# Side-chain edits in a minibinder for a LuxR-type helix-turn-helix protein

The target was an HTH luxR-type domain-containing protein from an unclassified Frigoribacterium, and the sequence used may represent only one domain of it.

Target sequence: MTPTQAQILVELSRGQSYDTIGQRLYLAPTTVAYHVAKLQAKFRVPNRAALVAAAFVFGILAGDQWPIEASGLLHATLAEPCDDALDASTS

The starting design was a minibinder of 77 residues: MDENEEKLLKIAIKLGRKLASFRRIVRKTDDPEVKRRALRRLLREIDEMAKENKSEDANFVFRLFKKALEKMLRRIR

Here is the predicted structure of the unmutated complex.
């Protein structure tokens, strides 16, 4: 996941429009839509509401967490903070 | 822009914020009954929203949250 895609995901979770996200990130709204579609494919979700839901469920949006790879090819850095929070494993 | 998708996005954000708030509570308390009560309340809230939002897209969102919450509930000792 790119830093730009992570920023877009955070703004989506705040209810921001593609126009507002584009203004904040210096991107055209169509470019924002392109990245949202790529994220939906990466997380294998059917719409942007499901994308936001997945981000919260996996702990990506609980603070400064990063999204994880949807393909199961998890980067060690990306997998540890998000999945452990949902599994509630302390040890 | 689809009005139904906008409504569902707002629902996903609302449930996501409730989940984040629950995770903060879990970190502050070790009382398993407090944790179970909060999780069961959130599960009931999802079930009530599902009665009012029966589209396939809505069901996907609700199942995603429900599966995560049920997994958390099973892990509480």
């Amino acid at each position: 996941m790119t830093p730009t895609q992570a920023q877009i995901l955070v703004e989506l979770s705040r209810g921001q429009s593609y126009d507002t996200i584009g203004q904040r990130l210096y991107l055209a709204p169509t470019t924002v839509a392109y990245h949202v579609a790529k994220l939906q494919a990466k997380f294998r979700v059917p719409n942007r509401a499901a994308l936001v839901a997945a981000a919260f469920v996996f702990g990506i949006l609980a603070g400064d967490q990063w999204p994880i790879e949807a393909s199961g090819l998890l980067h060690a850095t990306l997998a540890e903070p998000c999945d452990d929070a949902l599994d509630a494993s302390t040890s | 822009m689809d009005e139904n998708e906008e409504k569902l996005l707002k629902i996903a954000i609302k449930l996501g914020r409730k989940l984040a708030s629950f995770r903060r509570i879990v970190r502050k308390t070790d009382d398993p009954e407090v944790k179970r009560r909060a999780l069961r309340r959130l599960l009931r809230e999802i079930d009530e929203m599902a009665k009012e939002n029966k589209s396939e897209d809505a069901n996907f969102v609700f199942r995603l949250f429900k599966k995560a919450l049920e997994k958390m509930l099973r892990r509480i000792r």

The site centered on a largely nonpolar helical stretch of the target, from Arg48 to Val57, with a loop on either side and Ser13 nearby. The binder met it with its first and third helices. All structures and outcomes described here came from prediction, and no binding was measured experimentally. Each new design was compared with the working design, the best obtained up to that point. Edits always refer to binder residues.

(1) Editing Gly16 to Lys and Arg17 to Glu gave a design strongly disfavored by the calculation. Both original residues lay in the first helix and grazed target Phe56, with Arg17 also near target Ser13 and Arg14. The edited binder could not be placed reliably. A long side chain replacing glycine may have crowded the interface, but its effect could not be separated from the neighboring charge reversal.

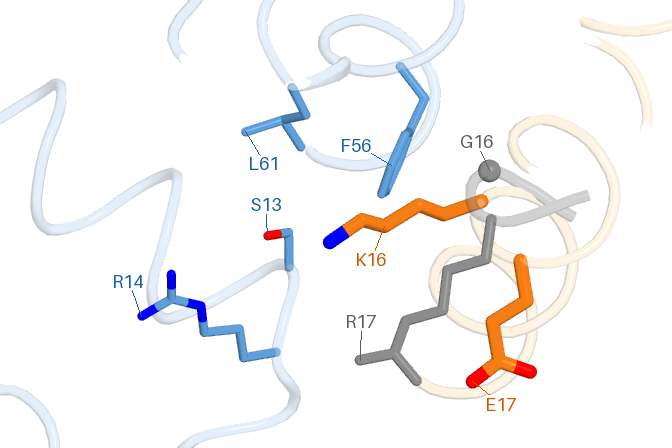
Gly16 to Lys and Arg17 to Glu, laid onto the earlier pose near target Ser13, Arg14 and Phe56, with old side chains gray, new ones orange and target residues blue. Only one of the repeated predictions is pictured each time, with dashes for its possible hydrogen bonds; a bond that most other predictions lack is treated as absent in the text.

(2) The combination of Leu8 to Ala, Ile13 to Val and Leu64 to Ile was favored. In the third helix, Leu64 had rested on target Ala54, whereas Ile64 lay against target Ala50, Ala53 and Val57. Ala8 largely gave up the contact with target Ala49, and Val13 stayed on target Ser13. The binder shifted, bringing its Ala20 against target Gly63 and Asp64. The reshaped nonpolar face may have sat better on the alanine-rich helix, and all three edits entered the working design.

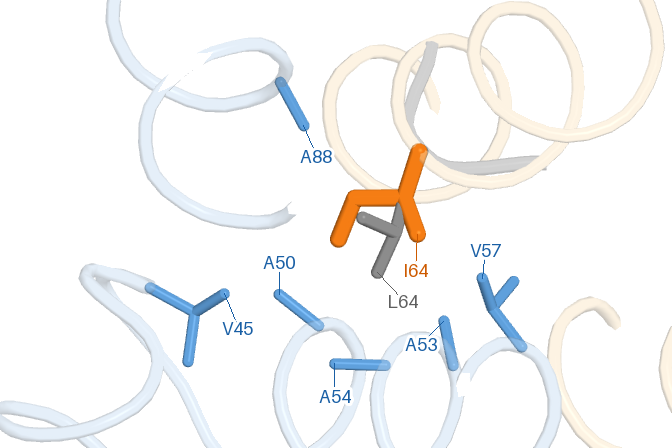
Leu64 to Ile beside target Ala50, Ala53, Ala54 and Val57, with the old binder laid onto the new pose.

(3) The calculation disfavored Glu5 to Asp together with Arg24 to Tyr. Glu5 had formed both a salt bridge with target Arg48 and a hydrogen bond to its backbone. Asp5 kept the salt bridge but lost the hydrogen bond, probably because it was a methylene shorter. Position 24 exchanged a marginal contact with target Asp64 for an equally faint one with Gln65.

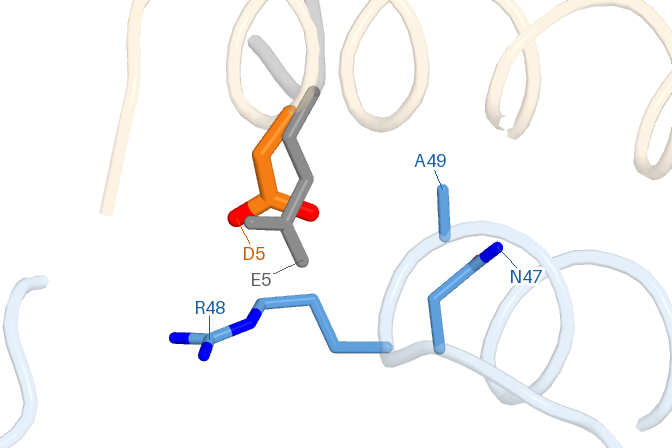
Glu5 to Asp beside target Asn47, Arg48 and Ala49.

(4) A design carrying Ala20 to Thr, Phe22 to Leu and Lys67 to Arg was favored. Thr20 retained alanine's contacts with target Gly63 and Asp64, reached Ala62 of the same loop, and hydrogen-bonded to the Gly63 backbone. A small hydroxyl-bearing side chain suits exposed loop backbone, and this was the likeliest source of the gain, since neither Leu22 nor Arg67 held a persistent target contact. The three edits were carried forward together.

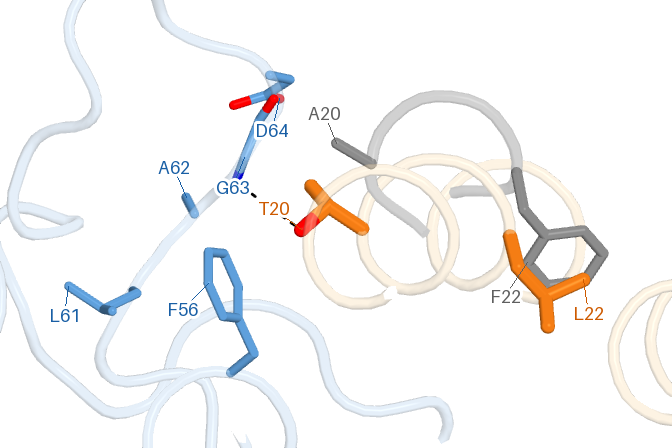
Ala20 to Thr and Phe22 to Leu, shown with target Ala62, Gly63 and Asp64.

(5) Leu9 to Tyr with Ala68 to Tyr was disfavored. Leu9 had lain against target Ala49 and Val52. Tyr9 kept these partners, extended to target Leu12, Gly15 and Arg48, and hydrogen-bonded to the target backbone at Leu12 and Gln16, while Tyr68 remained on target Val57. However, the binder moved, and its Glu5 lost the hydrogen bond to target Arg48. The larger rings apparently made new contacts at the expense of the existing fit.

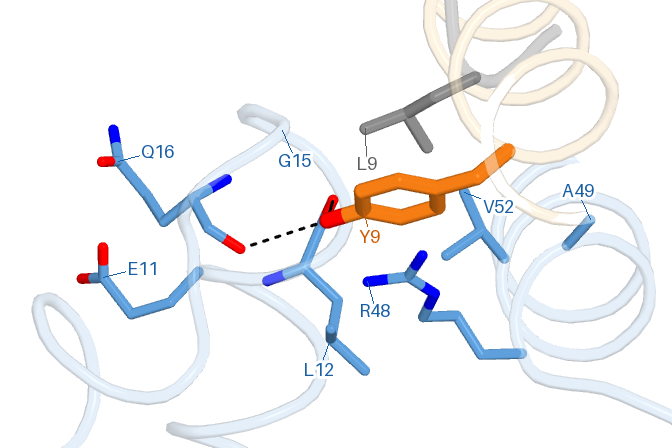
Leu9 to Tyr among target Leu12, Gly15, Gln16, Arg48, Ala49 and Val52.

(6) With Glu5 to Gln and Gly16 to Pro, the design was heavily disfavored. The neutral Gln5 lost both the salt bridge and the hydrogen bond to target Arg48. Pro16 pressed against target Phe56, the pose changed, and binder Arg23 lost its hydrogen bonds to the backbone of target Phe56 and Val57. Either the missing charge or a proline within the first helix could have been responsible.

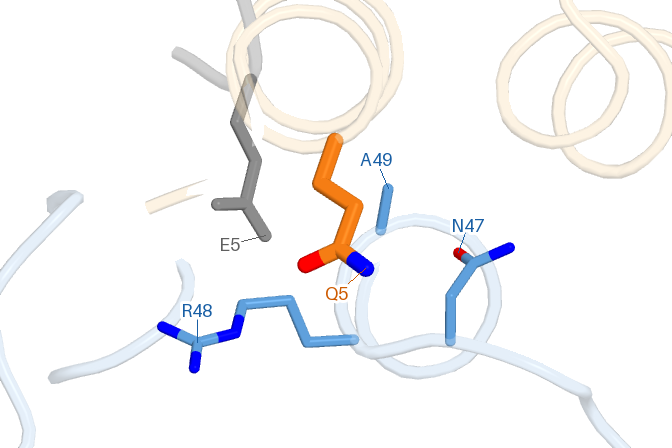
Glu5 to Gln near target Asn47, Arg48 and Ala49.

(7) Ala8 to Tyr, Leu19 to Met and Arg23 to Thr were, as a set, strongly disfavored. Tyr8 only brushed target Ala49, as alanine had, and Met19 kept leucine's contact with target Val57. The clearest change was at position 23, where threonine could not replace arginine's hydrogen bonds to target Phe56 and Val57. Arginine suits the backbone carbonyls at a helix end, although its loss was not shown to be the cause.

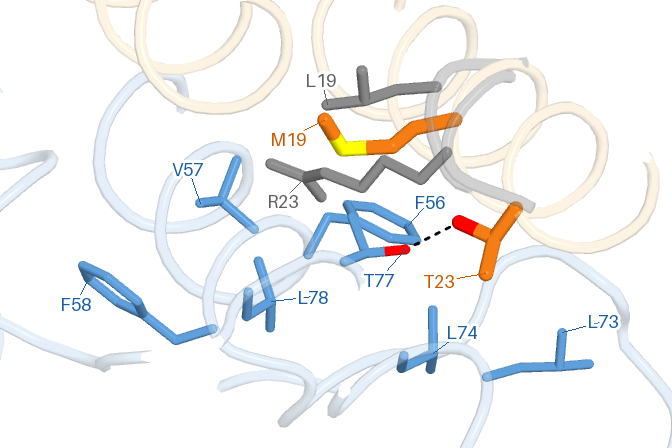
Arg23 to Thr and Leu19 to Met, shown with target Phe56, Val57 and Phe58.

(8) The calculation strongly disfavored Leu9 to Glu, Gly16 to Ala and Ala68 to Val in combination. Glu9 formed a salt bridge with target Arg48 but left Val52, and binder Glu5 lost its own bridge, so one ion pair merely replaced another. Ala16 met target Phe56, and Val68 stayed on target Val57. The shifted pose may have reflected a charge on a nonpolar patch, crowding at position 16, or both.

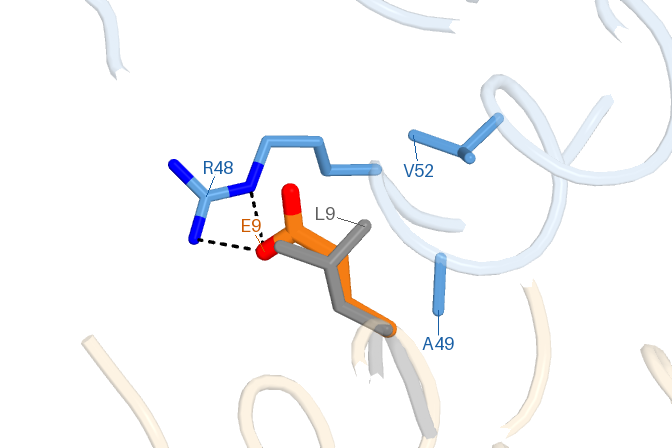
Leu9 to Glu beside target Arg48, Ala49 and Val52, with the old binder laid onto the new pose.

(9) Leu9 to Asp, Thr20 to Val and Arg75 to Met produced a design disfavored by a wide margin. Asp9 paired with target Arg48 but abandoned Ala49 and Val52. Val20, lacking a hydroxyl, lost the hydrogen bond to target Gly63 and lay against target Phe56 and Ile60 in a shifted pose. Met75 touched target Glu69, whereas arginine had formed a salt bridge with Glu80. The new ion pair apparently could not offset these losses.

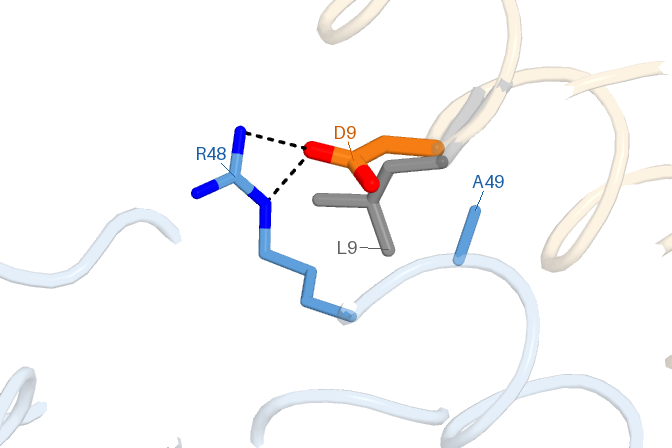
Leu9 to Asp beside target Arg48 and Ala49, with the old binder laid onto the new pose.

(10) The pair Gly16 to Asp and Arg17 to Phe was strongly disfavored. In the working design, Arg17 lay along target Gly63, Trp66 and Ile68, but Phe17 found no lasting partner. Asp16 placed a carboxylate against the ring of target Phe56, and the binder moved. Every replacement of Gly16 had now accompanied a large setback, suggesting little room there, although none was tested alone.

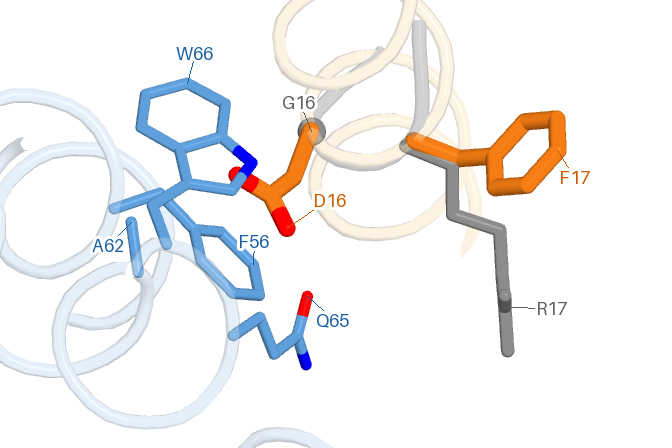
Arg17 to Phe and Gly16 to Asp near target Phe56 and Trp66, with the old binder laid onto the new pose.

(11) Val13 to Tyr, combined with Arg75 to Lys, was disfavored. Tyr13 kept valine's contact with target Ser13 and spread onto Arg14 and Phe56, while Lys75 failed to maintain the salt bridge to target Glu80. The broader aromatic contact may have fitted poorly, or may simply have been outweighed by the lost ion pair.

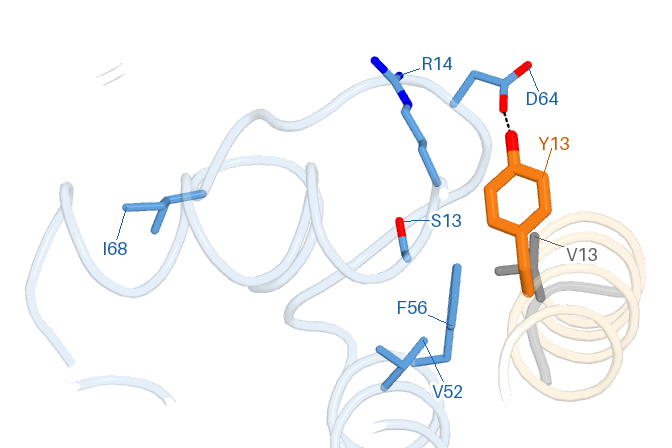
Val13 to Tyr beside target Ser13, Arg14 and Phe56.

(12) Arg23 to His, Phe60 to Ala and Ala68 to Glu left the design neither favored nor disfavored. His23 lost arginine's hydrogen bonds, Ala60 kept target Pro46 but not Val45 or Ala50, and Glu68 remained on target Val57. The binder resettled, with its Ala12, Asp57 and Ile64 gaining contacts with target Val52, Asn47 and Val57, respectively. These gains did not clearly explain the result, which suggested that neither Arg23 nor Phe60 was indispensable. The edits were not retained.

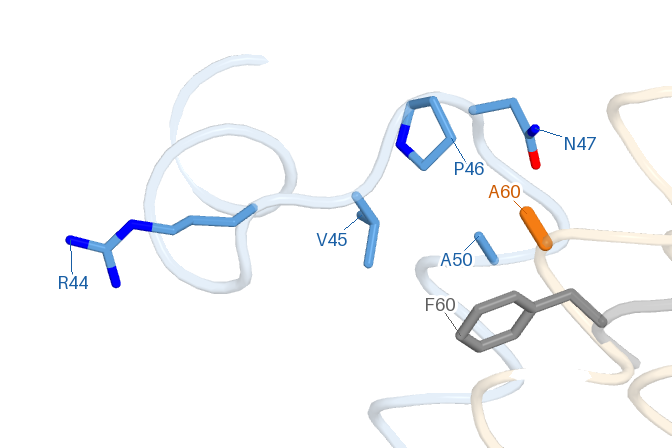
Phe60 to Ala beside target Val45, Pro46 and Ala50.

(13) The calculation favored Arg17 to Ile with Asp57 to Glu. Ile17 kept only target Trp66 among arginine's partners, and Glu57 merely grazed target Asn47, to which aspartate had hydrogen-bonded. Elsewhere, binder Ile64 regained target Val57. A compact aliphatic side chain may have suited the tryptophan ring better than a flexible charged one, though the contacts alone did not account for the gain. Both edits joined the working design.

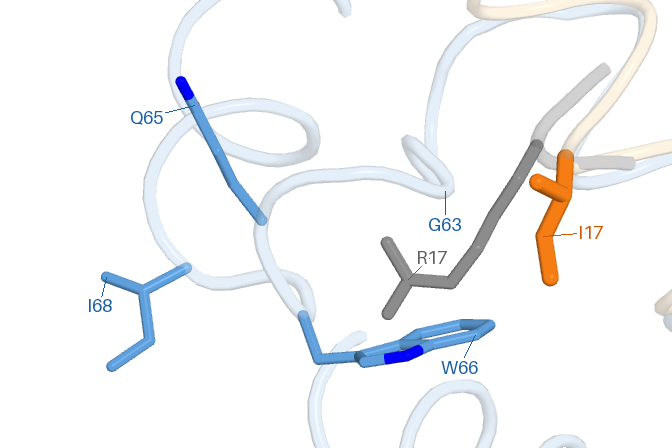
Arg17 to Ile beside target Gly63, Trp66 and Ile68.

(14) Editing Val13 to Met and Ile17 to Asp was heavily disfavored. Both original residues had touched target Trp66, and neither replacement did. Met13 lay against target Ser13 and Arg14, while Asp17 only skimmed target Phe56. Binder Thr20 also lay less closely against target Gly63. Removing the nonpolar cover from the tryptophan was a plausible cause.

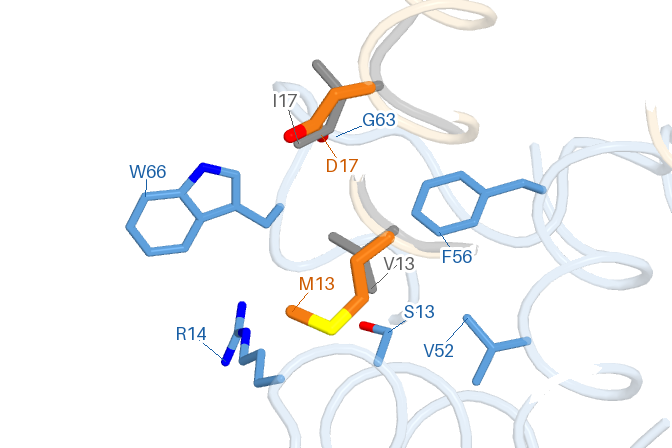
Val13 to Met and Ile17 to Asp, shown with target Ser13, Arg14, Phe56 and Trp66.

(15) A design with Ala12 to Phe, Thr20 to Phe and Arg63 to Phe was strongly disfavored. Ala12 had sat against target Ala53 and Thr20 against target Ala62 and Gly63, whereas Arg63 had no regular partner. No dependable binding arrangement emerged after the edits, perhaps because the closely fitted positions 12 and 20 could not accommodate aromatic rings.

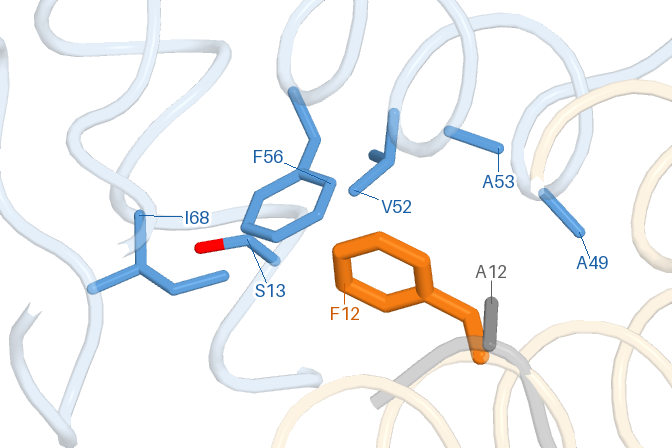
Ala12 to Phe, shown with target Ala49, Val52, Ala53 and Phe56.

(16) Ala12 to Val and Arg24 to Lys were together disfavored. Lys24 preserved arginine's salt bridge with target Asp64, and Val12 reached beyond target Ala53 to Ala49, Val52 and Phe56. Yet binder Val13, Thr20 and Val61 lost contact with target Ser13, Ala62 and Ala53, respectively. Even modest extra bulk at position 12 may have propped the surfaces apart.

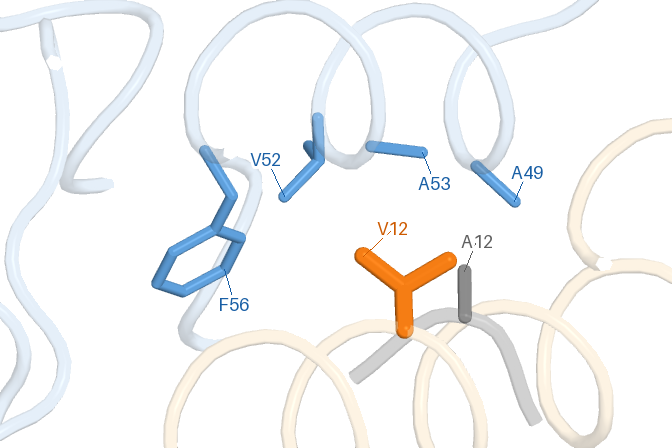
Ala12 to Val among target Ala49, Val52, Ala53 and Phe56.

(17) The calculation strongly disfavored Arg23 to Leu, Glu57 to Leu and Arg67 to His. Leu57 settled against target Asn47, and His67 met target Ala85 and Ala88, where the original residues had made only glancing contacts. Leu23 lost the hydrogen bonds to target Phe56 and Val57, and binder Glu5 lost its hydrogen bond to target Arg48. These polar losses may have acted together, since the design with His23 had tolerated losing arginine.

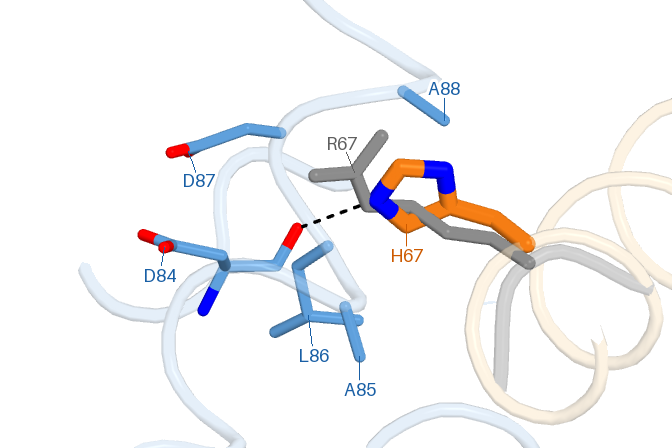
Arg67 to His near target Ala85, Asp87 and Ala88.

The best design overall was design 13, which accumulated Leu8 to Ala, Ile13 to Val, Arg17 to Ile, Ala20 to Thr, Phe22 to Leu, Asp57 to Glu, Leu64 to Ile and Lys67 to Arg. It was strongly favored over the starting design, and its interface was predicted with confidence.

Final sequence: MDENEEKALKIAVKLGIKLTSLRRIVRKTDDPEVKRRALRRLLREIDEMAKENKSEEANFVFRIFKRALEKMLRRIR

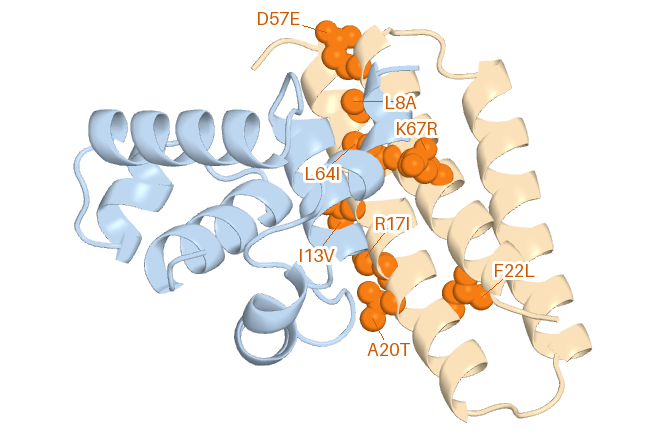
The final complex, with the target pale blue, the binder pale orange and side chains that differ from the start as orange spheres.

Taken together, the predictions favored a close nonpolar fit along the target's alanine-rich helix. Binder Leu9 covered target Ala49 and Val52, Ala12 faced Ala53, and Gly16 left room for Phe56. Binder Leu19, Val61, Ile64, Phe65 and Ala68 completed this surface as far as target Val57, while the branched aliphatic Val13 and Ile17 covered target Trp66.

Around this core, the favored polar side chains were glutamate at position 5, for both the charge and the backbone of target Arg48, and threonine at position 20, for the backbone of target Gly63. Binder Arg24 paired with target Asp64. Binder Arg23 and Phe60 also contributed contacts, although one design did without both at no evident cost.

Because edits were made in groups, these preferences remain inferences. The predictions argued against any side chain larger than glycine's at position 16, extra bulk at positions 9, 12 and 13, acids at positions 9 and 17, and a shorter or uncharged residue at position 5. Additional contacts were generally not favored when they displaced those already in place.